# Mutating a minibinder against chlorophyllide reductase

The target was chlorophyllide reductase from Hyphomicrobiales, possibly a single domain of it.

Target sequence: MPFFHRKTALAIVGAAATLMQPFAATALPSTAKGQISVGQVMEMIEKADSSPTARQTLVAYVAGVGEAAGVMVDTIGNGGSRIVSCKNAFRLDTGSVRAALKTGAPRQSTWSETPATPLIVADMVKRAGCRIKN

Starting binder sequence: DSDASFKISVKFSIKEKKGKFKVKLEFKVKLKVGDKEYEFTLKQSYELPPGVNVEEFVYFLKEAVKAAAKYFLEELKKNLS

Backbone model:
Amino acid sequence: MPFFHRKTALAIVGAAATLMQPFAATALPSTAKGQISVGQVMEMIEKADSSPTARQTLVAYVAGVGEAAGVMVDTIGNGGSRIVSCKNAFRLDTGSVRAALKTGAPRQSTWSETPATPLIVADMVKRAGCRIKN
Amino acid sequence: DSDASFKISVKFSIKEKKGKFKVKLEFKVKLKVGDKEYEFTLKQSYELPPGVNVEEFVYFLKEAVKAAAKYFLEELKKNLS
């Protein structure tokens, strides 16, 4: 009676215990003072294409920064006078955010302790040429 | 006399219904420049699908509006006088 032996290629891919937060936008810390860090924003930008939670959180962050400043810019009917005037278009998007952060914090080793929002705002004000009117 | 001051307030409402979260934001800035006072209000509403970390989302949104308004006004104050 013939016997056969089957070659069995046993590829054991263990179920990886994931260390990631399943729904977290970023694994990186805020600054020691609890401010949003450059590291966090840059991670969300890198993950946005592959992580719906990172994309949604990043969009809210960028929109929140832009809208909070923009509500004060050139508001028609609020006392009949411009309060904040800008020379150029007031724009904020993911590209301008990335550029501002790379310019203001060029060394990645500093990103975890560098607040992101002040760098983005300073760049936005400079590019737009904004001032408070009397 | 360079007299510009501001006060920022942010209110959040988070409601859960059937595993979805609705986040409402009311953001106000009171700004005084000389003898003139201004008040700005921003209202936004977000409906979050399952899987978004609501606490993280609110943290980023809250810090976005608070910090942006603060730093925007402080940056502009440097250009007064």
């Amino acid at each position: 009676m013939p016997f056969f032996h089957r070659k069995t290629a046993l590829a054991i891919v263990g179920a990886a215990a994931t260390l990631m937060q399943p729904f977290a936008a970023t694994a990186l810390p805020s600054t020691a003072k609890g401010q949003i860090s450059v590291g966090q924003v840059m991670e969300m930008i890198e993950k946005a294409d592959s992580s719906p939670t990172a994309r949604q959180t990043l969009v809210a962050y960028v929109a929140g920064v832009g809208e909070a400043a923009g509500v004060m810019v050139d508001t028609i009917g609020n006392g009949g006078s411009r309060i904040v005037s800008c020379k150029n278009a007031f724009r904020l998007d993911t590209g301008s955010v990335r550029a501002a952060l790379k310019t203001g914090a060029p060394r990645q080793s500093t990103w975890s302790e560098t607040p992101a929002t002040p760098l983005i705002v300073a760049d936005m004000v400079k590019r737009a040429g904004c001032r408070i009117k009397n | 006399d360079s007299d510009a001051s501001f006060k920022i307030s942010v209110k959040f409402s988070i409601k859960e219904k059937k595993g979805k979260f609705k986040v409402k934001l009311e953001f106000k800035v009171k700004l005084k420049v000389g003898d003139k006072e201004y008040e700005f209000t921003l209202k936004q509403s977000y409906e979050l699908p399952p899987g978004v970390n609501v606490e993280e989302f609110v943290y980023f949104l809250k810090e976005a509006v608070k910090a942006a308004a603060k730093y925007f006004l402080e940056e502009l104050k440097k250009n007064l006088s």

All structures and outcomes described here were predicted by a model, and none was measured experimentally.

Step 1. The starting binder received three helix mutations: A to T at position 68, E to W at position 75 and N to E at position 79. The variant scored above the start and became the best design so far. Threonine kept alanine's contact with target V65 and also reached target A68, A69 and V121. Where glutamate had only grazed target A122, tryptophan lay against target V84, C130, R131 and I132. Binder E79 took over from L80 against target I132. Burying more surface probably helped, though no mutation was tested alone.

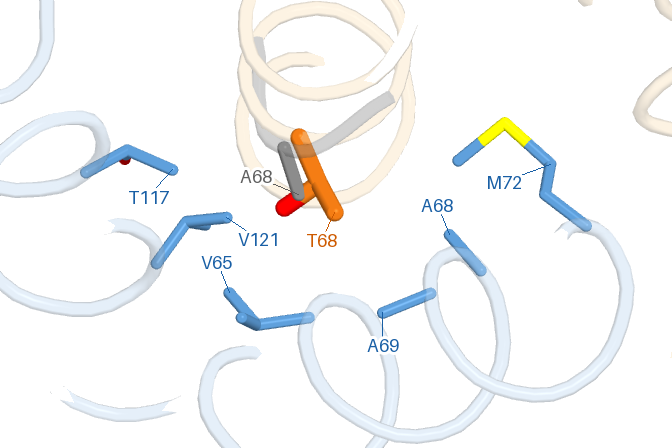
A to T at position 68 near target V65, A68, A69 and V121, with the old side chain gray, the new one orange and target residues blue. Here and below, any dashes link polar atoms that lie close in one sampled model; a bond that most other predictions lack is treated as absent in the text.

Step 2. The helix was next given V to T at position 65 and L to E at position 73. This scored about level with the best design so far and was not kept. Valine had rested on target G64 and A68, which the more polar threonine only brushed, and glutamate gave up leucine's faint contact with target M72. New contacts elsewhere, with target V71, T75 and I76, may have offset the losses.

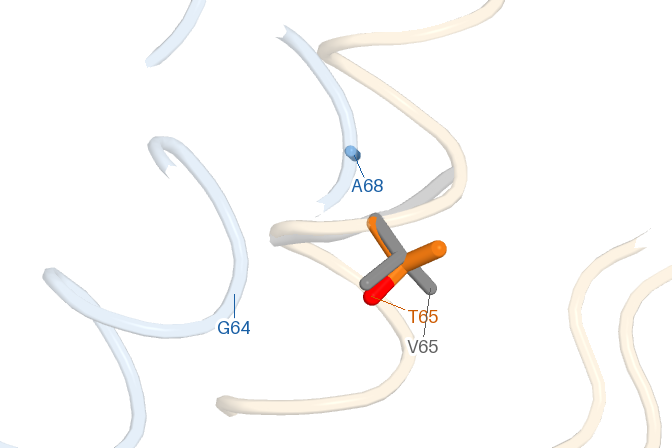
V to T at position 65, beside target G64 and A68.

Step 3. Three helix mutations came together: F to Q at position 60, E to G at position 63 and A to L at position 64. The variant was far less likely to bind, by the model, and was dropped. It could not be placed reliably, so only the old contacts offered clues. Binder F60 had nestled among target T26, I36, Q40, M44 and T57, binder E63 against target I36, and binder A64 against target Y61 and G64. Losing the ring, loosening the helix with glycine or crowding a tight spot could each have hurt.

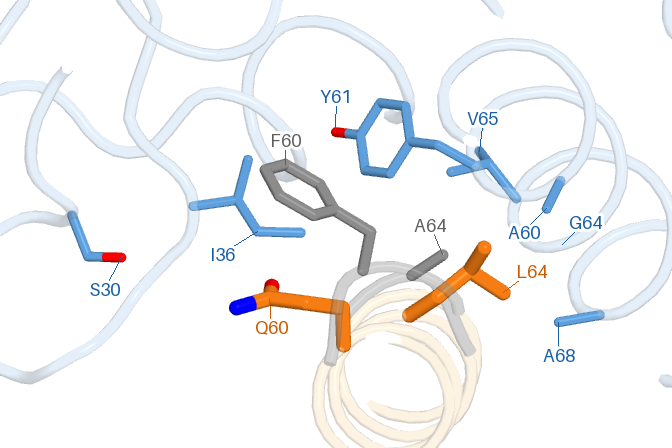
F to Q at position 60 and A to L at position 64, overlaid on the earlier pose near target I36, Y61 and G64.

Step 4. Pairing L to I at position 42, in the third strand, with F to L at position 72, in the helix, made little difference in silico, and neither was retained. Isoleucine added target A68 and V71 to the existing contact with target E67. Binder L72 stayed on target M72 but traded target V73 and V125 for A69 and V121. Both sites seemed to tolerate another hydrophobic shape.

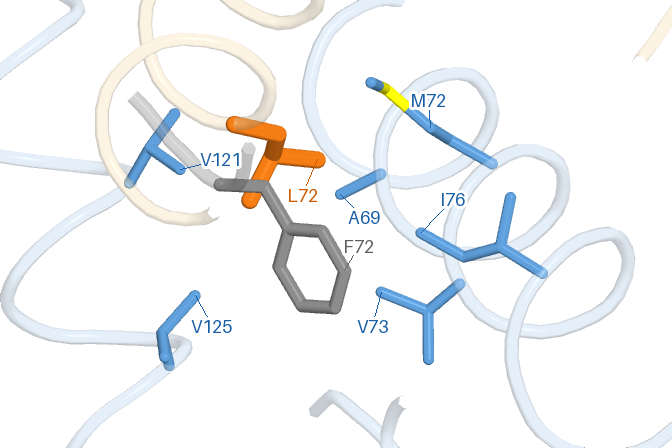
F to L at position 72, among target A69, M72, V73, V121 and V125.

Step 5. With Y to F at position 38 and E to D at position 55, the binder outperformed the best design so far in silico, and both mutations were carried forward. On the third strand, phenylalanine kept tyrosine's contacts with target I76, S81 and I83 and added target T75. Helix position 55 had no lasting contact before or after. Shedding the hydroxyl plausibly suited this largely nonpolar patch, although an indirect effect of the aspartate remained possible.

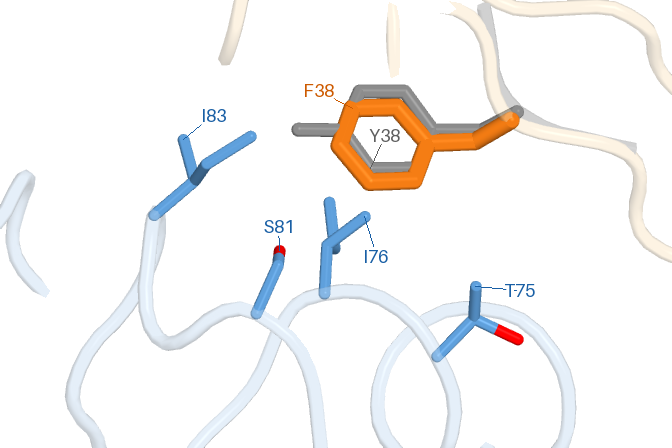
Y to F at position 38, facing target T75, I76, S81 and I83.

Step 6. The helix took E to Q at position 56, A to F at position 64 and Y to F at position 71. The result was far inferior by the score and was discarded. Glutamine preserved the hydrogen bonds to the backbone of target A25 and T26 but left target A24. Binder F64 added target V65 to alanine's contacts, and binder F71 exchanged target P118 for V125. These modest shifts did not explain so large a drop, though a ring in alanine's place may have strained the fit.

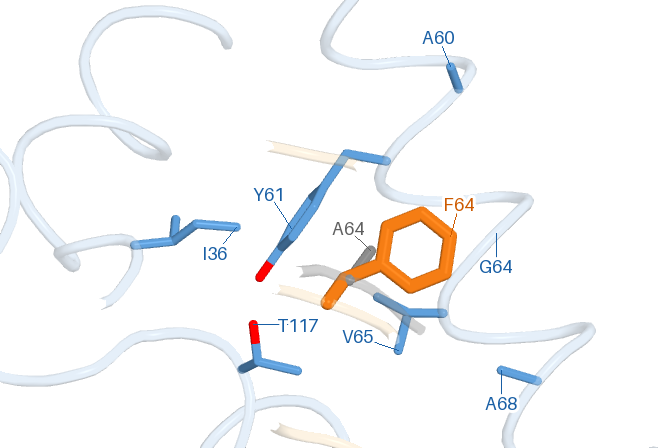
A to F at position 64, near target Y61, G64 and V65.

Step 7. A variant with F to E at position 40, F to K at position 72 and W to M at position 75 scored far below the best design so far and was set aside. No dependable complex was predicted. Previously, the binder's strand residue F40 had covered target V71, M72, T75 and I76, while its helix residues F72 and W75 had together covered a surface including target V73, V84 and V125. Burying charges on such nonpolar ground was probably costly.

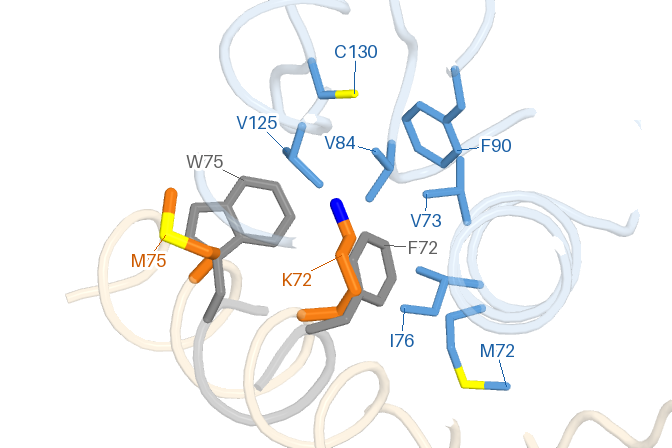
F to K at position 72 and W to M at position 75, with target M72, V73, V84 and V125.

Step 8. The mutations I to V at position 14 and E to D at position 63 left the score essentially unchanged and were not adopted. Position 14, in the first strand, made no stable contact in either form. In the helix, the shorter aspartate stayed against target I36 and gained a hydrogen bond to target T117. An extra hydrogen bond need not bring a net benefit, since polar groups give up water to form it.

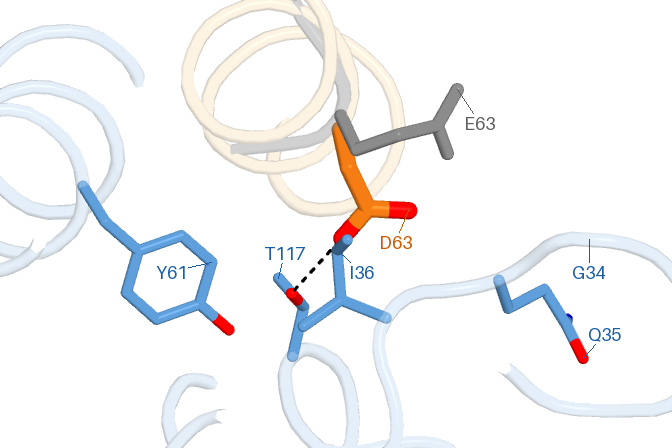
E to D at position 63, beside target I36 and T117.

Step 9. Along the helix came A to F at position 64, A to K at position 69 and L to M at position 80. The variant underperformed severely in silico and was abandoned. Its placement was too uncertain to read new contacts. Binder A64 had sat against target Y61 and G64, binder A69 against target M72, and binder L80 against target I132. Large side chains replacing two closely packed alanines may have held the helices apart.

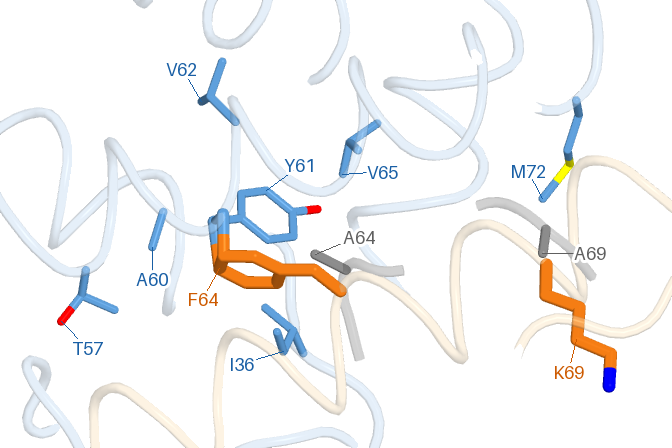
A to F at position 64 and A to K at position 69, with target Y61, V65 and M72.

Step 10. This step combined L to K at position 42, Y to K at position 59 and L to Y at position 73. By the model, the variant was less likely to bind, and it was not kept. Strand residue K42 turned a packing contact with target E67 into a salt bridge. In the helix, however, K59 lost tyrosine's hydrogen bonds to target S30 and the G34 backbone, along with its contact with target I36. Binder Y73 only skimmed target M72, where leucine had packed. The salt bridge apparently could not compensate.

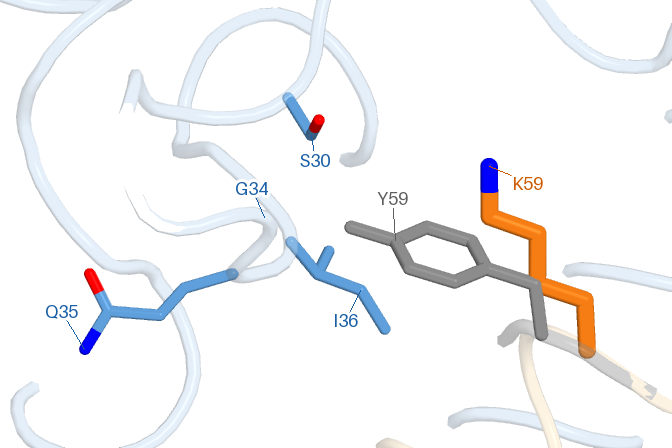
Y to K at position 59, near target S30, G34 and I36.

Step 11. The binder received V to I at position 52, N to M at position 53 and E to M at position 56. It scored below the best design so far, which stood. In the binder's loop, I52 added target T53 to its contact with target Q56, and M53 moved from target P22 to F23 and A24. Helix residue M56 still touched target A24 and A25 but lacked glutamate's hydrogen bonds to the backbone of target A25 and T26, a plausible cause of the decline.

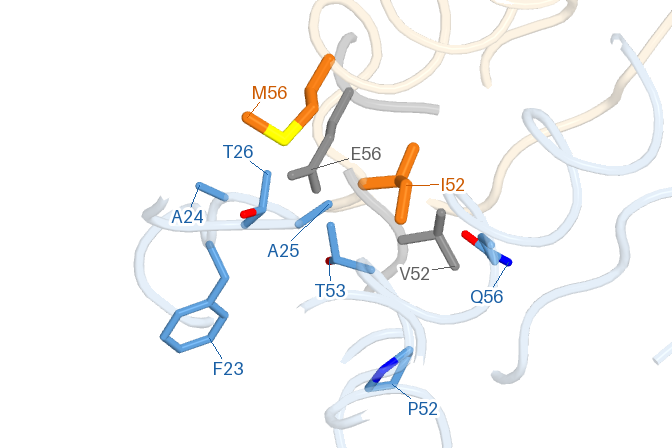
E to M at position 56 and V to I at position 52, with target A25, T26, T53 and Q56.

Step 12. Together, F to I at position 38, Y to S at position 59 and V to S at position 65 gave a design far inferior by the score, and none was kept. Binder I38 held only target I76, letting go of target T75, S81 and I83. Binder S59 made none of tyrosine's contacts, and binder S65 scarcely reached target G64 and A68. Shrinking side chains on both strand and helix probably thinned the interface too much.

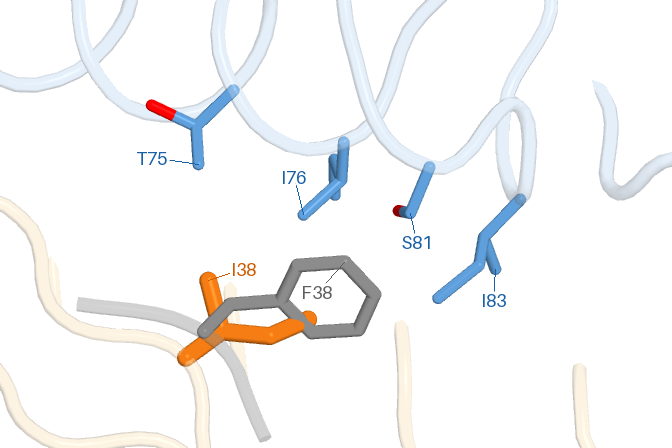
F to I at position 38, facing target T75, I76, S81 and I83.

Step 13. Next came S to D at position 13, P to E at position 49 and E to D at position 63. The variant was superior by the score and became the best design so far. First-strand position 13 stayed out of the interface. Loop residue E49 kept proline's contact with target Q56 and added a backbone hydrogen bond to it, as did binder E47. Binder D63 again bonded to target T117. Because that mutation had brought no evident gain in step 8, freeing the backbone from proline was an attractive but unproven explanation.

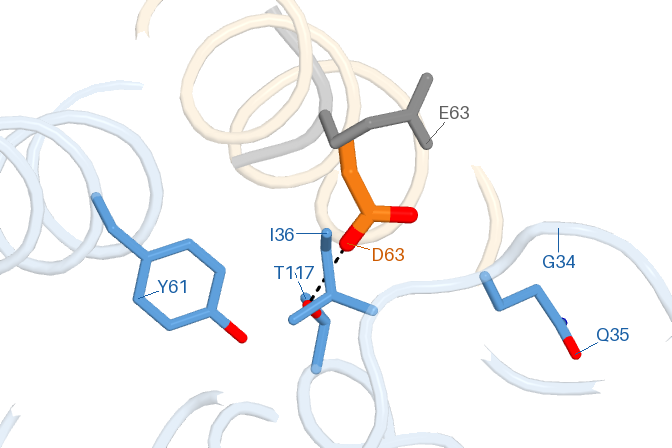
E to D at position 63, with target Q35, I36 and T117.

Step 14. Two mutations returned, L to K at position 42 and Y to K at position 59. They scored far below the best design so far and were rejected. Binder K42 again formed a salt bridge with target E67, and binder K59 again lost tyrosine's hold on target S30, G34 and I36. The binder also shifted, pulling its F38 off target T75 and I83. Since the parent differed from that of step 10, the steeper fall could not be attributed simply to omitting the mutation at position 73.

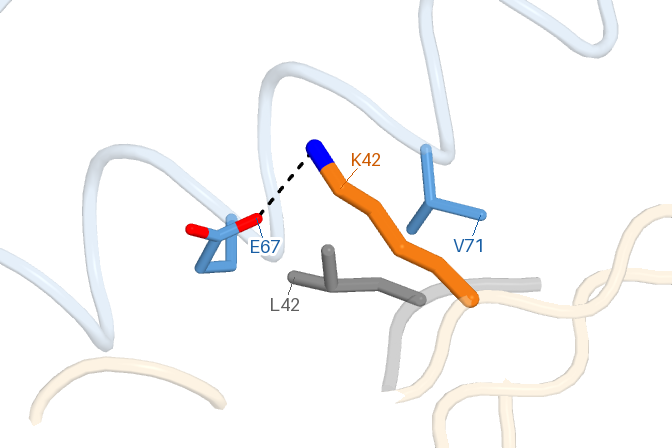
L to K at position 42 beside target E67 and V71, with the old binder overlaid on the new pose.

Step 15. A design carrying Q to M at position 44, Y to K at position 59 and V to L at position 65 underperformed in silico and was not retained. On the third strand, methionine replaced a hydrogen bond to target E67 with packing against target A63, G64 and E67. This time binder K59 reached target S30 and I36, but it still lacked the bond to the target's G34 backbone. Binder L65 kept target G64 and lost target A68. Any of these losses could have mattered.

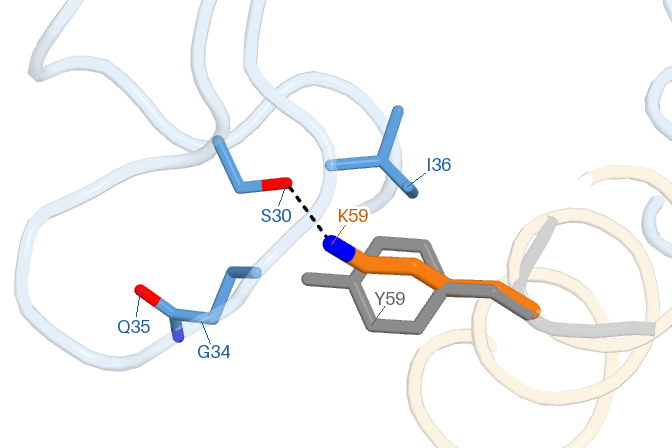
Y to K at position 59, with target S30, G34, Q35 and I36.

Step 16. With F to I at position 40 and D to N at position 55, the design was about as likely to bind, by the model, and the best design so far stayed in place. Isoleucine retained target V71, M72 and T75 while losing target I76, and binder position 55 still had no persistent contact. Set beside step 7, this suggested that hydrophobic character mattered more at position 40 than the ring itself.

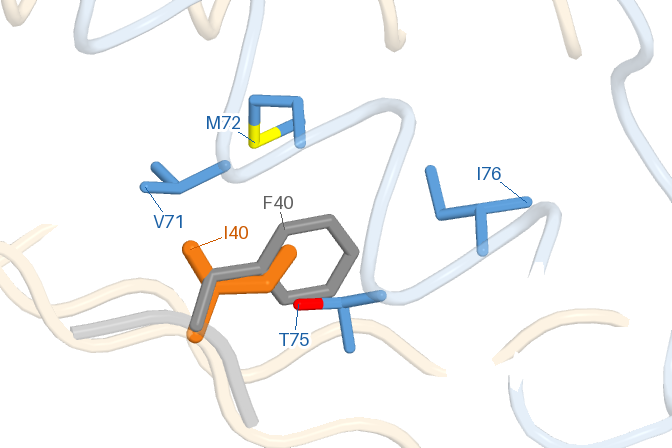
F to I at position 40, near target V71, M72, T75 and I76.

Step 17. The mutations were F to Y at position 12, F to L at position 60 and E to V at position 79. The variant scored far below the best design so far and was dropped. First-strand position 12 made no steady contact either way, and position 79 stayed on target I132. Binder L60 kept target I36 and M44 but lost the ring's contacts with target T26, Q40, T57 and Y61. An underfilled pocket was the likeliest cause, consistent with step 3.

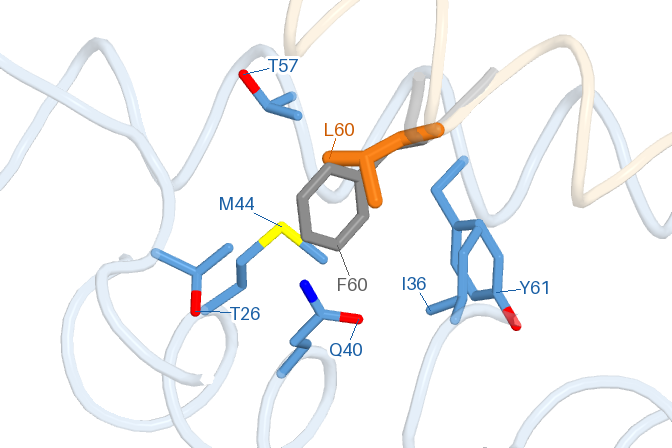
F to L at position 60, among target T26, I36, Q40, M44, T57 and Y61.

The best design overall came from step 13 and scored far above the start. It carried T68, W75 and E79 from step 1, F38 and D55 from step 5, and D13, E49 and D63 from step 13.

Final binder sequence: DSDASFKISVKFDIKEKKGKFKVKLEFKVKLKVGDKEFEFTLKQSYELEPGVNVDEFVYFLKDAVKATAKYFLEWLKKELS

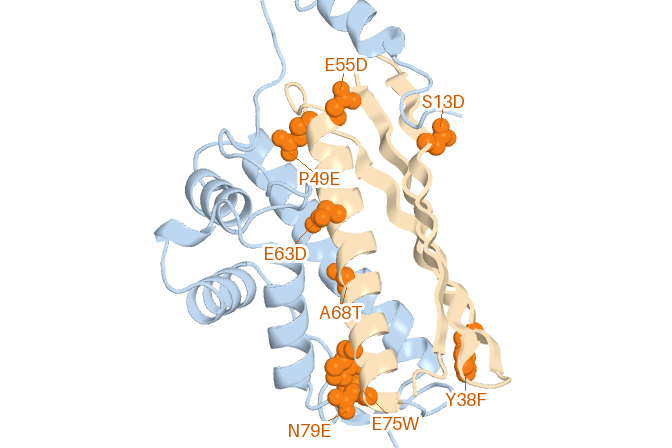
The final complex, with the target pale blue, the binder pale orange and side chains that differ from the start as orange spheres.

The predictions favored a broad hydrophobic face built from the binder's helix and strands, although mutations always came in groups, so each preference remained an inference. On the helix, they favored phenylalanine at 60 in the pocket around target I36 and M44, a hydrophobic residue at 72, and tryptophan at 75 near target V84. Compact side chains suited the closely packed sites: alanine at 64 and 69, and threonine at 68. On the third strand, phenylalanine at 38 and nonpolar residues at 40 and 42 suited the target surface from E67 to I83.

The favored polar contacts ran from binder E56 and Y59 to the target's backbone, and from the binder's backbone at 47 and 49 to target Q56. The predictions argued against shrinking F60 or F38, replacing Y59 with lysine or serine, adding bulk at 64, or placing charges at 40, 69 and 72. Even designs that gained a salt bridge through lysine at 42 fared worse when Y59 was lost alongside.